How do you get a small protein to hold on to a surface that is already comfortable in water? Our site, on bacterial phosphoribosylglycinamide formyltransferase, is built largely from loops, with arginines and lysines set among acidic and small polar residues. Any partner has to make up for the water it displaces from these groups.

Here is the target: MSESKKISVGILGSTRGSALRPIVDAWQQGELGVDLSVVISNRKSAGILEYAREQGIPAIRVSAKDRDREEFDREVSNQLRQHGVQIVLMIGYMRIVSPPFVEEWRGRLLNIHPSLLPRHGGLMDLDVHRSVLEAGDAESGCTLHLAEEEVDAGRIVLQKTCPVVPGETPESLKAKVQELEAESFLELLRNPREFLDIAE

And here is our starting minibinder, 85 residues long: MEPDINIYLPFVDEETGEVEGVIYVSIGDDGADIYMDIDDYDEWDDEIEKFLKSKGIERIKDITEEDVEEYEEELKEIARRVRRR

Folding the sequences together gives this model.
């Protein structure tokens, strides 16, 4: 039976992008239904760019200097299109995307949030985990979702949960949730058409 | 495999005492990063790298937990300047 070409994935990141490592490992072992076509960052010193270069993945820095948000996002889109990208993953991407960018990539622009949305949205990093603990939640987890104009809004693609245990700290919870984030990306990328309507 | 070290450095507006922002430090096997919730990192990266080099630390990724402890207040001062520009 004829199969479609592998789906091309572009990654946006601003930091170390530690979640990319298990993705690259699985990709190199032939376990994913995608190709990793480009990593783009707004930061010249982003660890995710250095890692991409080490792994032989095209790595591009787009400068925000003298660009407003829409101008910056247009250049990011240009780079994504030039690499044939069909799915965009935001992994530790610190910029809020503009409405034209969201519209261009609607249905194929994904974010992951380290809580069980809609709970604890609008926070980042350890603040999310501190909020979970302060609320006394019995469970936490992560949410892989489509990005839309409103932050942390959009269709939930996957959620994965973990218990909050006695003595949990924001740091220990962050570590547990990061493992769930990696698992969520891997599940999506093994069979992306099970979750997304991506053109052939 | 060691879990990442994560450090959370809130900084305050010196006049009001209110939290003005948070510096996040992430240290793992692949190195470190220092970041906060901002759009434009060019000034941040330049200021942080300049400071670290003055202390013999070549790159942001080379910072250690001990360095963060030692330079916490200087890092916060840089963060205040960057946020207010």

Every structure and every effect on binding here is a model's prediction, plausible perhaps, but never measured. Each round makes its mutations on the best design so far and is judged against that design.

## Round 1

In the prediction, D33->Y/D46->Y appears to compromise binding severely. Before the change, the binder's D33, on strand 3, lies against target R16 and forms a salt bridge with target R43, while D46, on the binder's first helix, pairs with target K44. With the tyrosines, the model cannot place the binder reliably. Lost charge and added bulk are both plausible causes, and we keep the starting design.

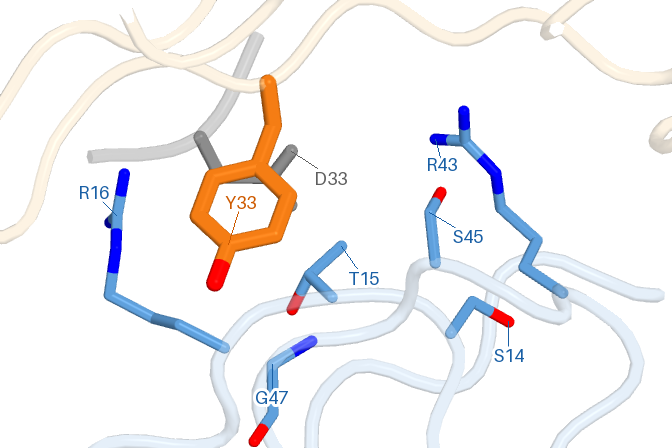
D33->Y near target R16 and R43, with the old side chain in gray, the new one in orange and target residues in blue. Only one of the repeated predictions is pictured each time, with dashes for its possible hydrogen bonds; the text follows the consensus of the predictions, so the two can differ.

## Round 2

Against the target, the I27->E/G28->R form is predicted to perform far worse. Binder I27, on strand 2, and G28, in the following loop, only graze target R16, yet the variant has no dependable docking arrangement. Such faint contacts explain little; perhaps the new charges disturb the binder's own strand and turn.

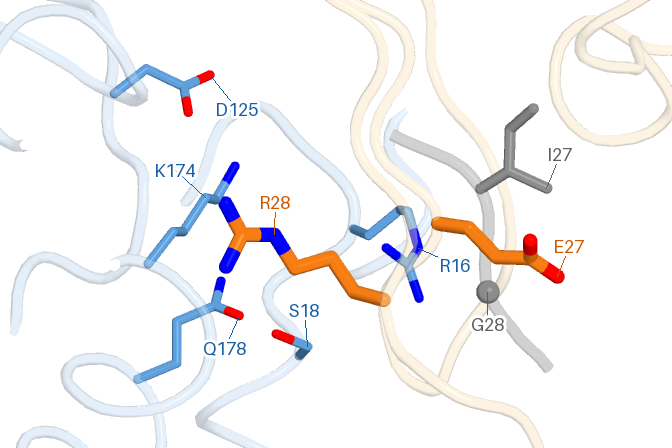
I27->E/G28->R, overlaid on the earlier design's pose, with target R16, S18 and K174.

## Round 3

S26->D/K50->E leaves the binder's predicted hold on the target tighter. On binder strand 2, S26 makes a hydrogen bond to target R16, and aspartate turns that into a salt bridge. Position 50, on the binder's first helix, has no lasting target contact in either form. Elsewhere, binder D4 gains a hydrogen bond to target S18, while some contacts with target D125 and L126 disappear.

The new charge pair is the natural explanation, although we cannot separate the two mutations. We carry both forward.

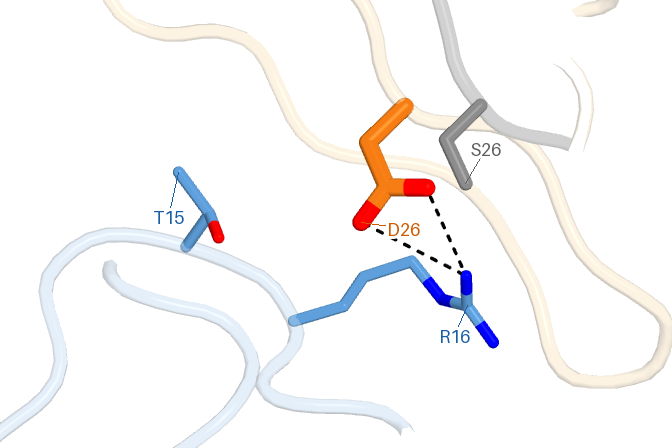
S26->D beside target T15 and R16.

## Round 4

Now take Y8->I/W44->D: predicted binding worsens sharply. Binder Y8, on strand 1, rests against target D125 and hydrogen-bonds to it, and the binder's loop residue W44 leans on target R43. Neither replacement keeps a steady contact. Notice that an aspartate offered near an arginine need not pair with it; presumably reach and shape matter too. We discard the pair.

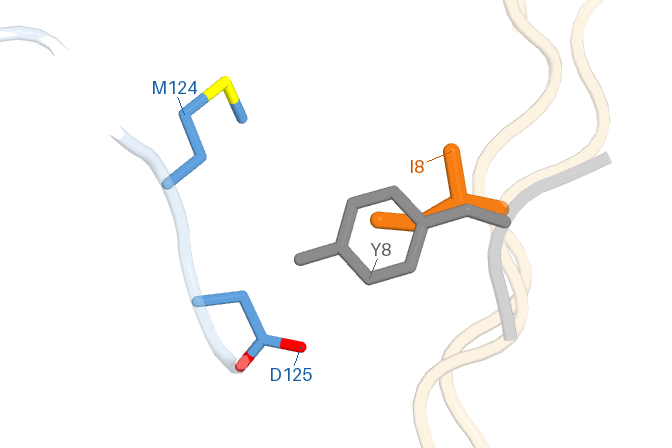
Y8->I with target M124 and D125.

## Round 5

Following A32->N/D33->L, the modelled complex shows greatly impaired binding. On binder strand 3, A32 only brushes target R16, but D33 touches target T15 and R16, pairs with R43 and hydrogen-bonds to the backbone of G47. Leucine is roughly aspartate's shape but can make neither polar interaction, and no convincing complex emerges. This echoes round 1, though both times D33 changes alongside another residue.

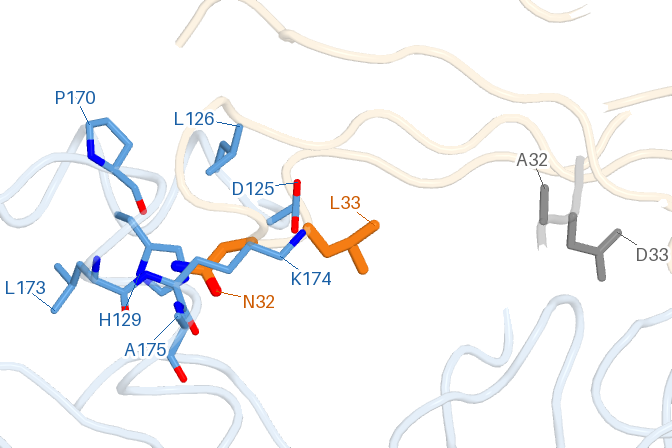
A32->N/D33->L, overlaid on the earlier design's pose, with target D125, L126 and K174.

## Round 6

The D29->F/D45->L variant is expected to lose a great deal of affinity. Binder D29, in a loop, scarcely meets target R16. D45, on the binder's first helix, does much more, pairing with target R43 and accepting hydrogen bonds from the backbone of K44 and S45. The variant's placement becomes uncertain, and losing that carboxylate seems the likelier cause.

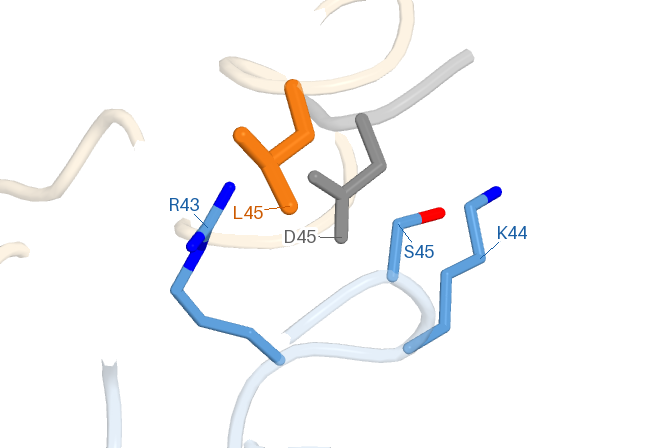
D45->L beside target R43, K44 and S45.

## Round 7

By the model's account, Y24->F/D45->N appears to weaken binding greatly. Binder Y24, on strand 2, sits against target M94 and M124, contacts that phenylalanine does not maintain. Binder N45 manages a hydrogen bond to target R43, but the salt bridge and backbone bonds are gone. So even close chemical relatives can be costly, though we cannot say how these two share the cost.

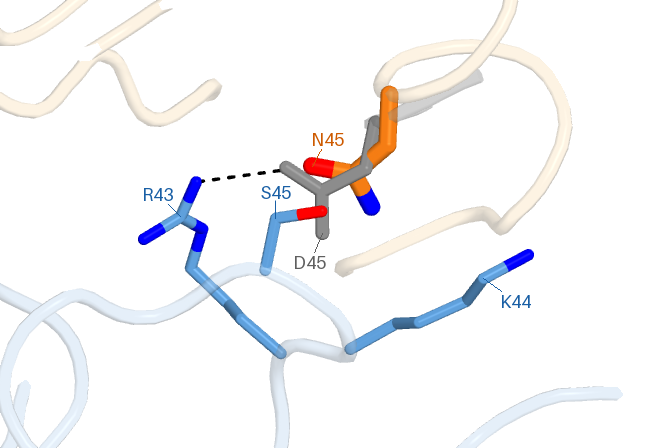
D45->N with target R43, K44 and S45.

## Round 8

The N6->D/E20->I form is predicted to bind better than the best design so far. On binder strand 1, the hydrogen bond from N6 to target K174 becomes a salt bridge, although the new carboxylate also sits near the like charge of target D125. Binder position 20, on strand 2, makes no steady contact before or after, and binder D33 gains a hydrogen bond to the backbone of target R16.

Attraction to the lysine plausibly outweighs the repulsion, but E20->I may contribute indirectly. Both mutations go forward.

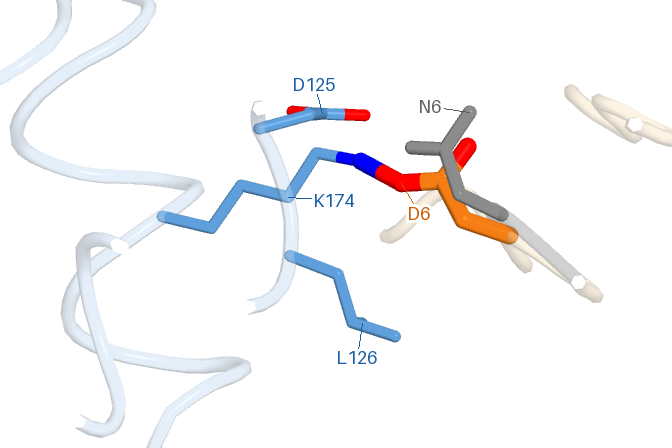
N6->D among target D125, L126 and K174.

## Round 9

E2->K/I48->V leaves the computed grip much looser. Neither binder position, one in the opening loop and one on the first helix, steadily touches the target in either form. Farther away, binder D33 loses its contacts with target R16, and binder Y35 its hydrogen bond to target N42. The effect looks indirect, and local contacts do not explain it.

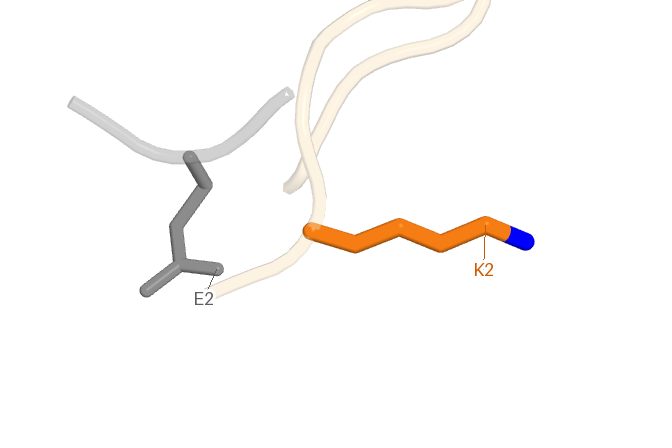
E2->K, with the old binder overlaid on the new pose and no target residue close enough to draw.

## Round 10

With M36->I/I48->V, predicted binding holds about level. Neither binder position 36, on strand 3, nor position 48 engages the target before or after. Because I48->V recurs here without evident harm, suspicion for round 9 falls on E2->K, unless M36->I is compensating. We stay with the design from round 8.

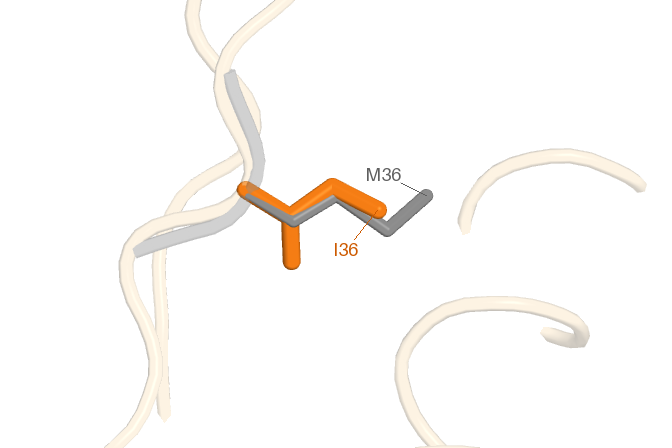
M36->I, with no target residue near enough to show.

## Round 11

Following I34->F/E49->P, the complex shows far weaker predicted binding. Binder I34 hydrogen-bonds to target R43 through its backbone, and binder E49 hydrogen-bonds to target S45. The variant cannot be docked with confidence. Proline may disrupt the binder's first helix, and phenylalanine may crowd the packing around strand 3, so the damage could begin within the binder itself.

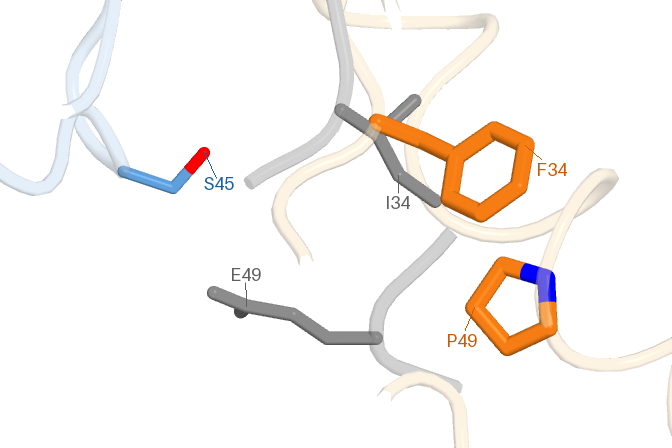
I34->F/E49->P with target S45.

## Round 12

The D4->E/R83->K variant is expected to keep about the same affinity. At binder loop position 4, glutamate preserves the salt bridge to target R16 and adds a hydrogen bond to target Q178. Position 83, on the binder's second helix, has no steady contact either way. Both charges are conserved, which may explain the tolerance. With no clear gain, neither mutation is kept.

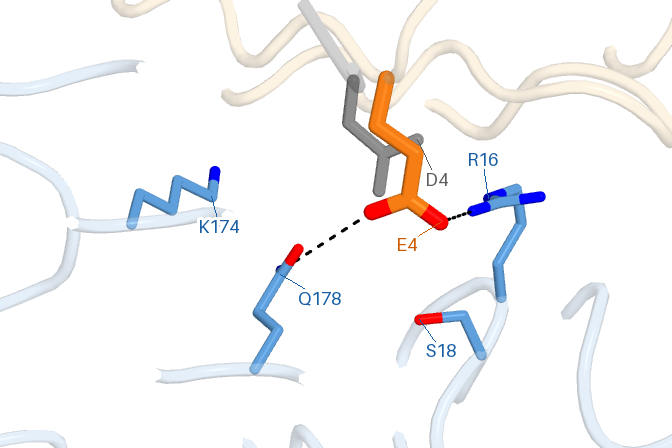
D4->E near target R16, S18 and Q178.

## Round 13

In the calculation, D26->V/D42->Q appears to compromise binding badly. Valine removes the charge that binder D26 presents to target R16. The binder's loop residue D42 pairs with target R61, nestles against N42, S63 and A64, and hydrogen-bonds to the A64 backbone; glutamine is longer and neutral. The model finds no trustworthy arrangement, plausibly because separate anchors go at once.

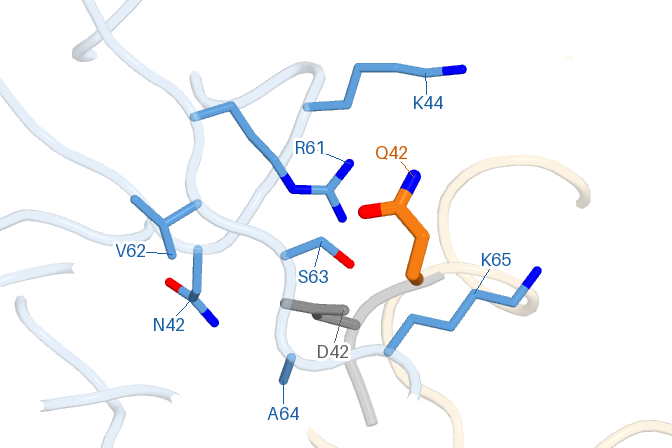
D42->Q, overlaid on the earlier design's pose, with target N42, R61, S63 and A64.

## Round 14

Against the target, D30->N/D46->Q is computed to perform far worse. The binder's loop residue D30 forms salt bridges with target R16 and R21, whereas asparagine merely rests against R21. At binder position 46, glutamine loses the link to target K44. Binder D39 picks up contacts with target R69 and R95, evidently without making up the difference. Amides remain polar, so charge itself seems to matter at one or both positions.

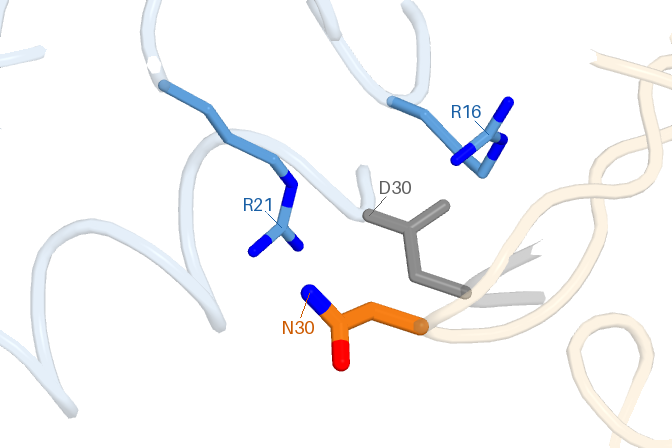
D30->N with target R16 and R21.

## Round 15

D26->S/Y35->M leaves the modelled hold far looser. Serine takes binder position 26 back to a simple hydrogen bond with target R16. On binder strand 3, methionine keeps tyrosine's packing against target T15, R43 and M94, but loses the contact with S14 and the hydrogen bond to N42. This fits our reading of round 3, although losing the tyrosine could matter as much.

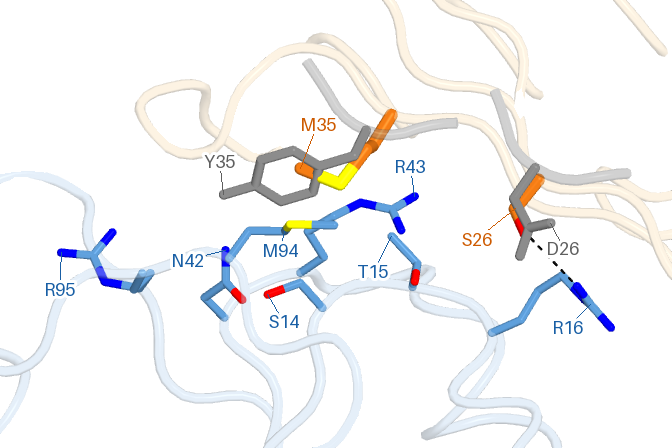
D26->S/Y35->M among target T15, R16, N42, R43 and M94.

## Round 16

Consider D6->Y/D40->M: predicted binding worsens greatly. Binder Y6 lies against target K174 and hydrogen-bonds to Q178, but gives up the salt bridge. The binder's loop residue D40 pairs with target R69 and holds R95 through packing and a backbone hydrogen bond, none of which survives with methionine. Relieving the repulsion near target D125 apparently cannot repay these losses.

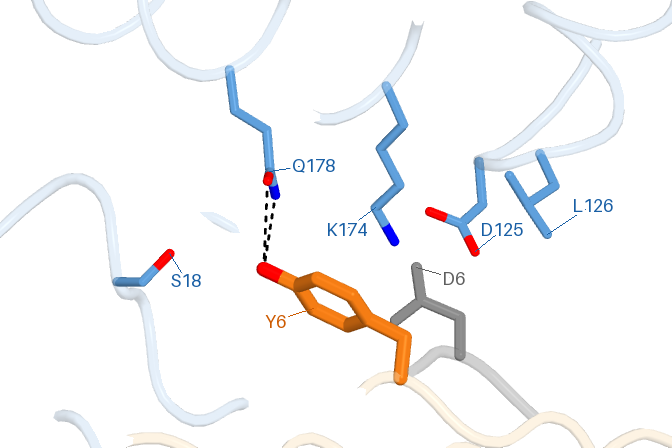
D6->Y near target D125, K174 and Q178.

## Round 17

Following R59->Y/I60->D, the modelled complex shows severely impaired binding. Both binder loop residues start at the fringe of the interface. Position 59 trades a glancing contact with target E50 for one with S45, while binder D60 brings a negative charge close to target E50. Binder E49 also loses its hydrogen bond to target S45. Repulsion is a reasonable suspect, as is disturbed packing within the binder.

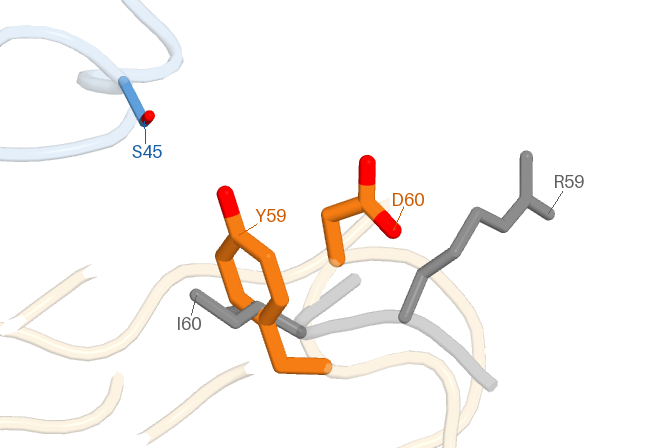
R59->Y/I60->D near target S45, with the old binder overlaid on the new pose.

## What this target asks of a binder

The best design overall comes from round 8 and carries N6->D/E20->I/S26->D/K50->E. It is predicted to bind far better than the start, with a confidently modelled interface.

Here is its sequence: MEPDIDIYLPFVDEETGEVIGVIYVDIGDDGADIYMDIDDYDEWDDEIEEFLKSKGIERIKDITEEDVEEYEEELKEIARRVRRR

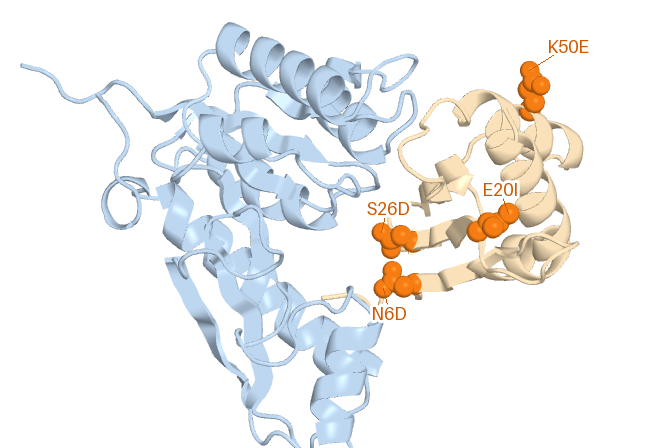
The whole final complex, with the target in pale blue, the binder in pale orange and side chains that differ from the start as orange spheres.

The predictions favor carboxylates placed to meet the target's basic residues. Binder D4, D26 and D30 gather around target R16, and binder D33 and D45 pair with target R43 while also bonding to the target's backbone. Around them, binder D6, D40, D42 and D46 meet target K174, R69, R61 and K44, respectively. Aromatic side chains at binder positions 35 and 44 supply packing against target R43, and position 4 appears to accept either acid.

The predictions argue against exchanging those acids for amides or hydrophobic residues, stripping away interface aromatics, putting proline into the binder's first helix, or adding an acid beside target E50. Since the mutations come in pairs, each single assignment is an inference. Taken together, they favor negative charge where it can reach a positive partner, on a fold that holds it in place.